Side-chain replacements in a nanobody modelled against a DUF1844 protein

The target is a DUF1844 domain-containing protein from Desulfobacterales, or possibly one domain of it.

Target sequence: MPEINFITFLLSLNSSALVHLGQHADPTSGATAKNLPVAKQTIDVIAMLEEKTRGNLTDEEKRLLTNVLYELRLLYVKETGGE

Starting nanobody binder, numbered sequentially along the chain: QVQLVESGGGSVQAGGSLRLSCAASGNTLRNYIVGWFRQAPGKEREGVAALVARYDYPYYADSVKGRFTVSLDNAKNTVYLQMNSLKPEDTALYYCAAVVIWLGYDLDDPSAYDYWGQGTQVTVSA

Backbone model:
Amino acid sequence: MPEINFITFLLSLNSSALVHLGQHADPTSGATAKNLPVAKQTIDVIAMLEEKTRGNLTDEEKRLLTNVLYELRLLYVKETGGE
Amino acid sequence: QVQLVESGGGSVQAGGSLRLSCAASGNTLRNYIVGWFRQAPGKEREGVAALVARYDYPYYADSVKGRFTVSLDNAKNTVYLQMNSLKPEDTALYYCAAVVIWLGYDLDDPSAYDYWGQGTQVTVSA
Repeated sequence: MPEINFITFLLSLNSSALVHLGQHADPTSGATAKNLPVAKQTIDVIAMLEEKTRGNLTDEEKRLLTNVLYELRLLYVKETGGE
Repeated sequence: QVQLVESGGGSVQAGGSLRLSCAASGNTLRNYIVGWFRQAPGKEREGVAALVARYDYPYYADSVKGRFTVSLDNAKNTVYLQMNSLKPEDTALYYCAAVVIWLGYDLDDPSAYDYWGQGTQVTVSA
């Protein structure tokens, strides 16, 4: 039985956020449609993971998590109008 | 909707180096996870390396760590696999693959990748 790991779990959350930010088509529906409230909720879940895993990540895991949050937050600001 | 073309394969003596290229058209690789796989005759296709291009996050199989390096050239829309200290057991047909939405368990899982190149042969003689 394959086991989920932190990196692949994080990448799945990243993918979900990108879909709801309108960056990629939803693989289930085939539609490209923004759902900014869901995108924000997903980003907040990732931010909660950063807090809950503090001191417990490898350097590589921590770097990826930091970069994912930075990029997703930047995209979220752009999609809310960038004003 | 990305097309992938591998190049850079060839024959080399053990201890030598090769650089494989995976050139993409139709979309920018920065939006993809790009994996390198290899298949020797009579063996299953196995994951070798991967790059989460947006975040410059690499993955390497244990058998190639410290010898292989994956990188992206955004201007050329090309992912490279630099292979150093090559061994005869590295002999295989090497493929690049790409996916936008990650739903796999491991980065070396070929079933998680949607787009595949044709492959480039690497032969390492003793």

All structures and effects described here are predictions from a structural model and have not been verified by experiment.

The first candidate changes Y to F at position 57 in the binder's CDR2, where the tyrosine rests against target I7, E60 and L64. The replacement is predicted to be tolerated, with no clear gain, and the starting design remains the parent sequence. F57 meets the same target residues, which suggests that the ring does the work and the hydroxyl is dispensable.

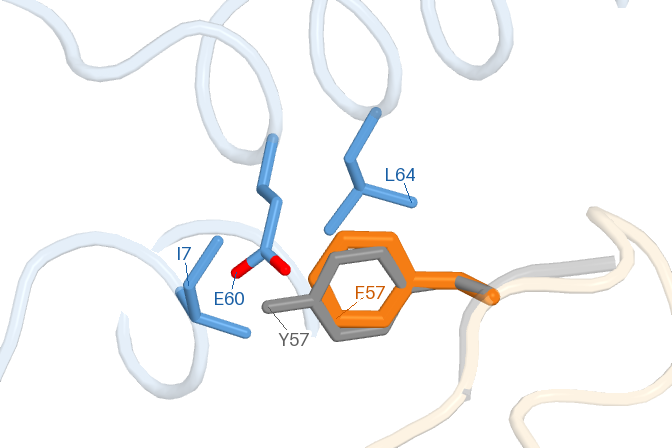
Y to F at position 57 beside target I7, E60 and L64, with the old side chain in gray, the new one in orange and target residues in blue. Each close-up shows one of several predicted models, with close polar atoms joined by dashes; the text counts only contacts that most of the models share.

Also in CDR2, R to K at position 54 replaces an arginine that only grazes target L18 and L75. The modelled interaction is about as strong as before, so the parent sequence stands. K54 forms a salt bridge with target E71, binder L103 reaches target P27, and binder Y55 gains a main-chain hydrogen bond to target R63. However, Y55 loses its hydrogen bond to target N14 and its packing with N14 and E71, so gains and losses may cancel.

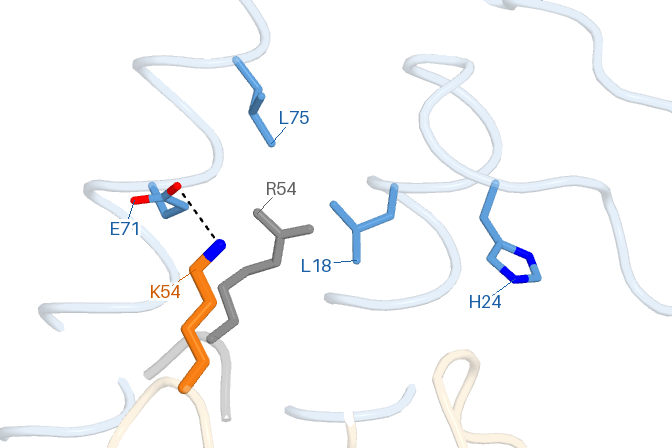
R to K at position 54, with target L18, H24, E71 and L75.

In CDR1, R to Y at position 30 replaces an arginine that is salt-bridged to target E71. Predicted binding hardly changes, and the replacement is not carried forward. Y30 merely brushes E71. The original charge pair apparently contributes little, as is common when water can compete for both partners.

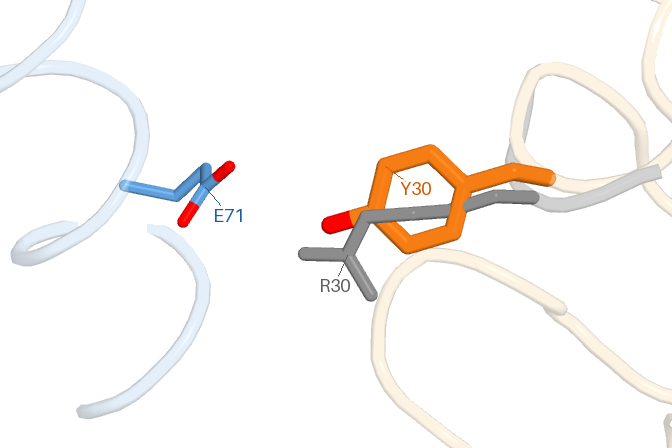
R to Y at position 30, with target E71.

The next candidate combines R to Q at position 54, D to T at position 56 and Y to L at position 57. In the parent sequence, R54 grazes target L18 and L75, D56 has no consistent partner, and Y57 lies against target I7, E60 and L64. This candidate is far less likely to bind, by the model, and is dropped. It cannot be placed reliably on the target. Loss of the ring at 57 is a plausible cause, but the replacements are not separated here.

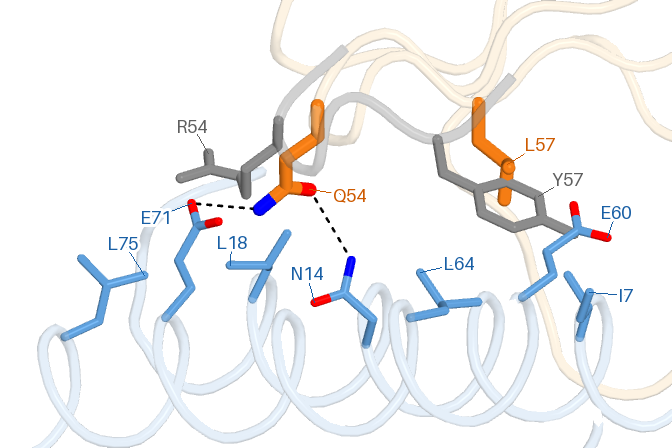
Y to L at position 57 and R to Q at position 54, with target I7, N14, L18, E60, L64, E71 and L75.

Another set comprises R to Y at position 54, Y to Q at position 55 and, in CDR3, Y to T at position 105. While R54 makes only light contact, Y55 hydrogen-bonds to target N14 and sits against N14, L64, N67, V68 and E71. Y105 touches target P2 and I4 and has a main-chain hydrogen bond to T8. The set is predicted to weaken binding severely and is discarded. No dependable bound arrangement emerges. Glutamine probably cannot cover the broad patch under Y55, although the other replacements may share the blame.

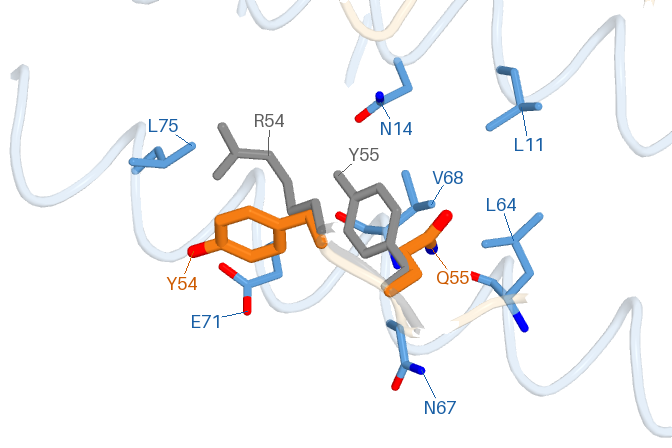
Y to Q at position 55 and R to Y at position 54, overlaid on the parent's pose, with target L11, N14, L64, N67, V68, E71 and L75.

In CDR3, G to E at position 104 adds a side chain where the glycine just skims target T8. The modelled interaction gets weaker, and the parent sequence is retained. E104 finds no lasting partner, though binder R54 acquires a salt bridge with target E71. The contacts do not explain the decline; the loop may need the backbone freedom of glycine.

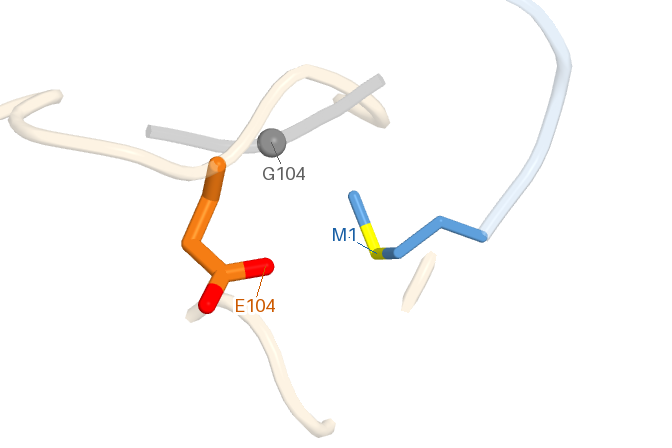
G to E at position 104, with target M1.

The following candidate carries N to H at position 31, W to F at position 102 and D to L at position 106. N31 leans on target H24, W102 lies against target T8 and L11 with a main-chain hydrogen bond to S15, and D106 brushes target N5 and T8. Together the replacements are predicted to diminish binding, and none is kept. H31 and F102 preserve the earlier contacts, while L106 lightly touches target P2, E3, N5 and T8. The smaller ring at 102 may bury less surface, but the contacts reveal no clear cause.

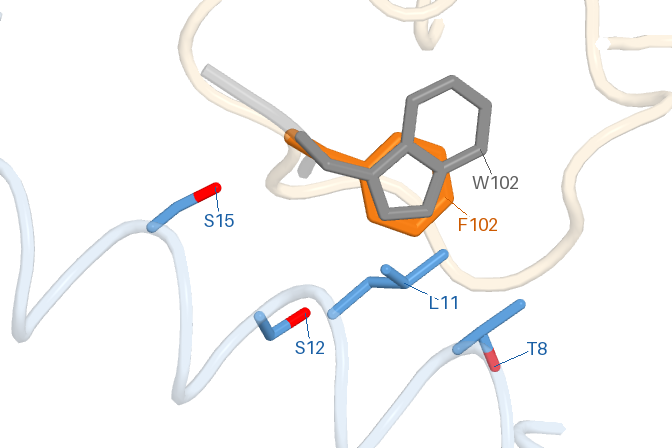
W to F at position 102, with target T8, L11, S12 and S15.

Y to H at position 55 is next combined with D to L at position 56 and G to Q at position 104. Y55 spans target N14, L64, N67, V68 and E71, D56 has no regular contact, and G104 skims target T8. The combination is predicted to be highly damaging and is set aside. The model leaves its placement uncertain. A smaller, more polar ring at 55 and the loss of glycine at 104 could each contribute.

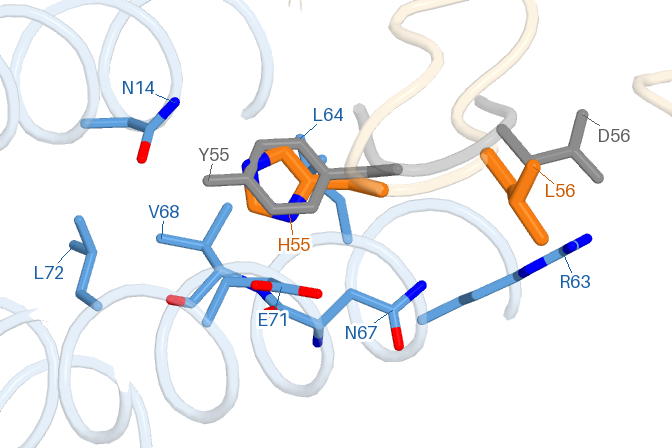
Y to H at position 55 and D to L at position 56, with target N14, R63, L64, N67, V68, E71 and L72.

Y to F at position 105 removes the hydroxyl from a tyrosine that contacts target P2 and I4 and bonds to T8 through the main chain. By the model, this candidate is less likely to bind, so the parent sequence stays. F105 keeps only the contact with P2. A side-chain hydroxyl takes no direct part in a main-chain bond, so the more hydrophobic residue probably settles differently and draws the loop away from T8.

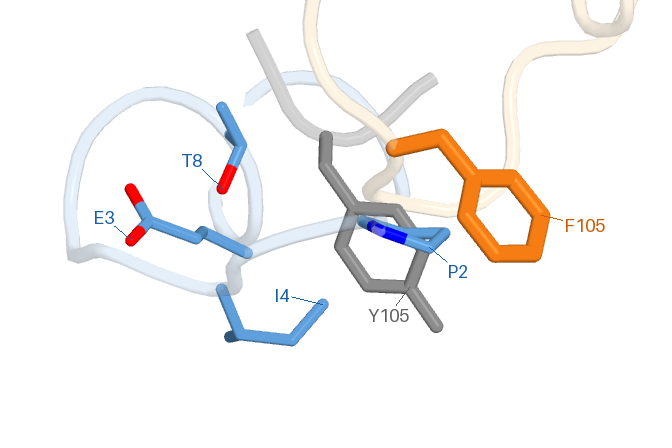
Y to F at position 105, with target P2, E3, I4 and T8.

A further candidate has R to S at position 30, V to L at position 100 and D to G at position 106. R30 pairs with target E71, V100 rests on target H24, and D106 brushes target N5 and T8. The set is predicted to be tolerated without benefit and is not adopted. S30 has no stable contact, L100 still meets H24, G106 grazes target P2, E3 and T8, and binder D109 now touches P2. The salt bridge from position 30 again appears expendable.

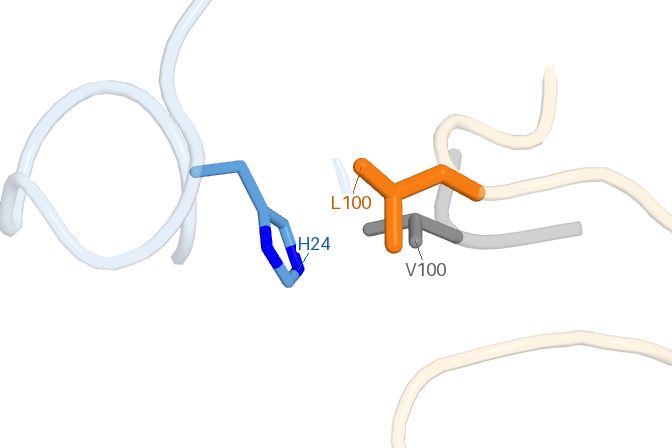
V to L at position 100, with target H24.

N to R at position 31, G to R at position 104 and Y to W at position 105 are introduced together. The original residues respectively touch target H24, skim T8, and contact P2 and I4 while bonding to T8 through the main chain. Binding is predicted to weaken, leaving the parent sequence in place. R31 hydrogen-bonds to the backbone of target Q23, and R104 finds no steady partner. W105 keeps the T8 bond and spreads over target I4, T8, F9 and S12. This broader contact does not rescue the candidate, perhaps because G104 is again lost.

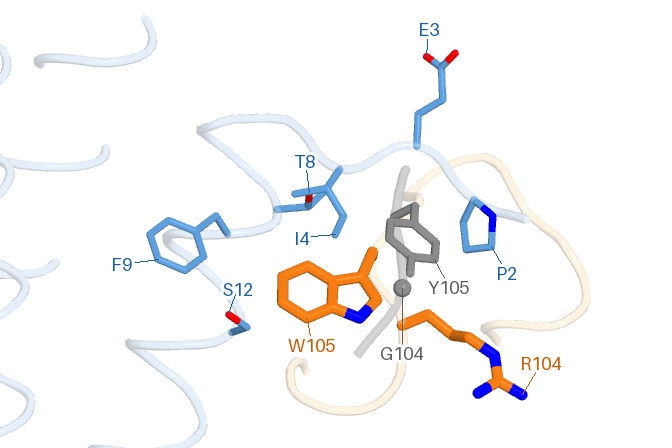
Y to W at position 105 and G to R at position 104, with target P2, E3, I4, T8, F9 and S12.

Y to I at position 57 puts a branched aliphatic residue in place of the ring lying on target I7, E60 and L64. The modelled interaction gets much weaker, and the candidate is rejected. The binder no longer takes up a well-defined position. Since phenylalanine is tolerated here, the site seems to require the reach and flat face of a ring as well as hydrophobicity.

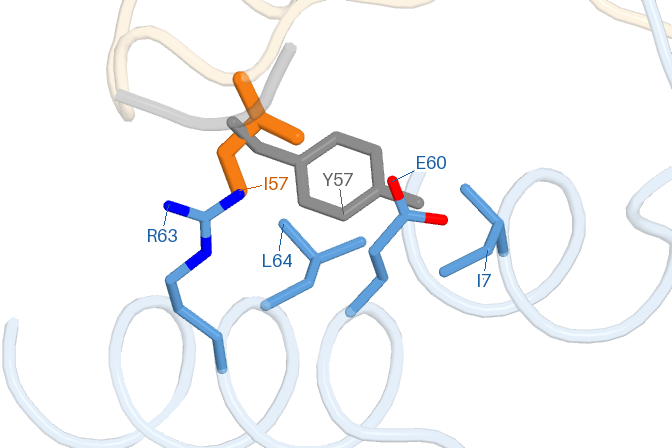
Y to I at position 57, with target I7, E60, R63 and L64.

The next candidate joins V to W at position 52 in CDR2, Y to F at position 57 and D to N at position 106. V52 touches only target L11, Y57 lies on target I7, E60 and L64, and D106 brushes target N5 and T8. The combination is predicted to strengthen binding and becomes the parent sequence. The binder shifts on the target, with W52 reaching target L10, L11, N14, L64 and V68, F57 adding E61, and N106 grazing P2, E3 and T8. Binder I33 now meets L11, R54 forms a salt bridge with target E71, and Y55 gives up N14 and hydrogen-bonds to E71. Tryptophan filling a largely hydrophobic patch between target helices is an attractive explanation, especially as F57 alone is neutral, but no candidate isolates it.

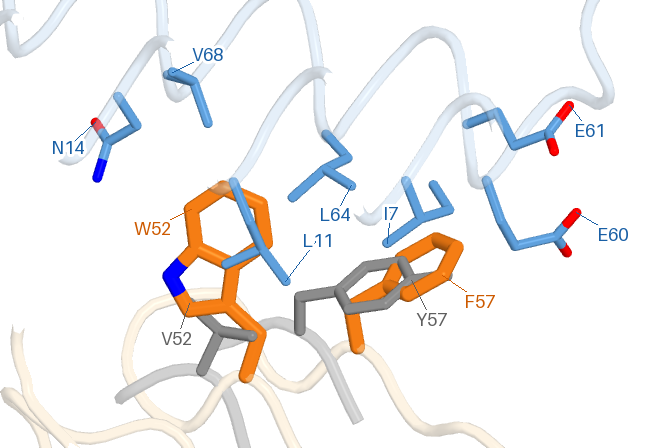
Y to F at position 57 and V to W at position 52, with target I7, L11, N14, E60, E61, L64 and V68.

In this new parent sequence, Y to G at position 55 removes a side chain that covers target L64, N67, V68 and E71 and hydrogen-bonds to E71. The replacement is predicted to diminish binding sharply and is not kept. The model finds no trustworthy placement. Glycine presumably leaves the helix surface uncovered and may also loosen CDR2.

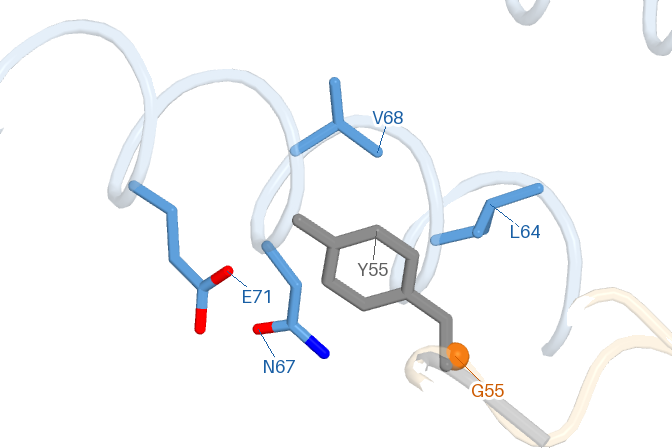
Y to G at position 55, overlaid on the parent's pose, with target L64, N67, V68 and E71.

Y to D at position 105 replaces a tyrosine whose only steady contact, since the shift, is its main-chain hydrogen bond to target T8. This is predicted to be advantageous, and the candidate takes over as the parent sequence. D105 retains the bond and adds no contacts, so the cause is uncertain. With the ring no longer resting on target P2 and I4, a small charged residue may suit the surrounding water better.

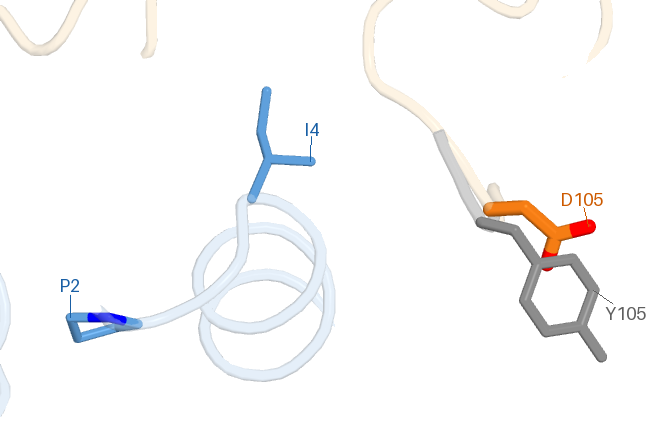
Y to D at position 105, with target P2 and I4.

F to L at position 57 replaces the ring that contacts target I7, E60, E61 and L64. The model rates this candidate as much less likely to bind, and F57 stays. No reliable complex is obtained. Leucine, like isoleucine before it, apparently cannot stand in for an aromatic ring on this surface.

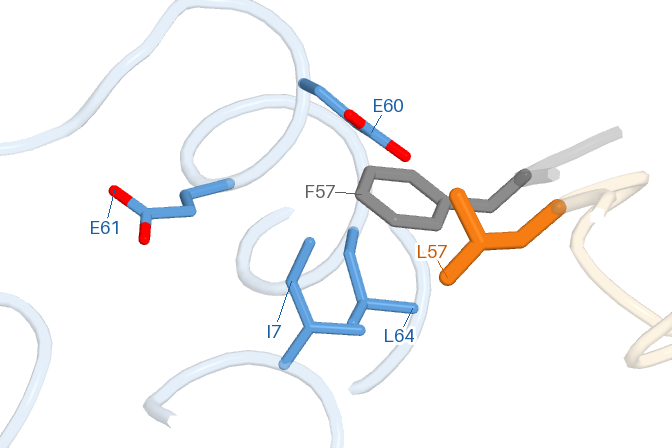
F to L at position 57, with target I7, E60, E61 and L64.

Y to S at position 55 substitutes a short hydroxyl-bearing side chain for the tyrosine lying across target L64, N67, V68 and E71 and hydrogen-bonded to E71. The replacement is predicted to be severely damaging, and the parent sequence is unchanged. S55 only grazes L64 and V68, and binder F57 loses target E61. A hydroxyl without the ring seems unable to reach E71 or support the neighbouring contacts.

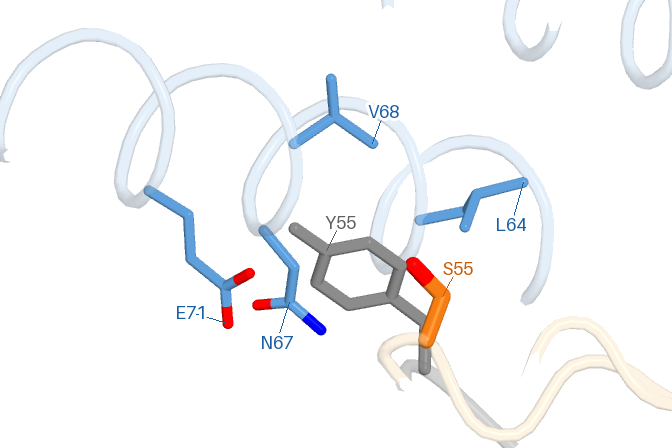
Y to S at position 55, with target L64, N67, V68 and E71.

The best design carries V to W at position 52, Y to F at position 57, Y to D at position 105 and D to N at position 106. It is far more likely to bind than the starting design, by the model, and its interface is predicted with confidence.

Final binder sequence: QVQLVESGGGSVQAGGSLRLSCAASGNTLRNYIVGWFRQAPGKEREGVAALWARYDFPYYADSVKGRFTVSLDNAKNTVYLQMNSLKPEDTALYYCAAVVIWLGDNLDDPSAYDYWGQGTQVTVSA

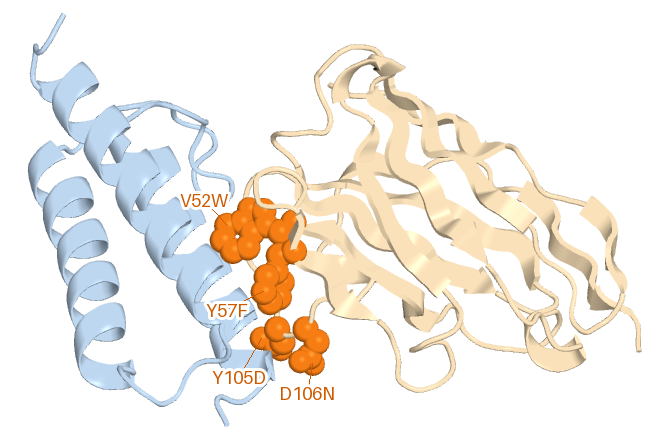
The final complex, with the target in pale blue, the binder in pale orange and side chains that differ from the start as orange spheres.

The predictions favor a binder that lays aromatic CDR2 side chains across the target's helices. This means tyrosine at 55 over target L64, N67, V68 and E71, phenylalanine or tyrosine at 57 over target I7, E60, E61 and L64, and probably tryptophan at 52 against target L10, L11, N14, L64 and V68. Binder R54 adds a salt bridge with target E71, although this pairing alone does not ensure a predicted gain.

The rest of the modelled interface is mainly hydrophobic. Binder I33, W102 and L107 gather around target L11, while V100, I101 and L103 cover the patch formed by target S15, V19, H24 and P27. Binder W102 and D105 make main-chain hydrogen bonds to target S15 and T8, respectively. Once the binder has shifted, the predictions prefer aspartate to tyrosine at 105, and in the starting design they show little need for arginine at 30. They disfavor small side chains at 55, aliphatic ones at 57 and, more tentatively, replacing glycine at 104 or making position 105 more hydrophobic.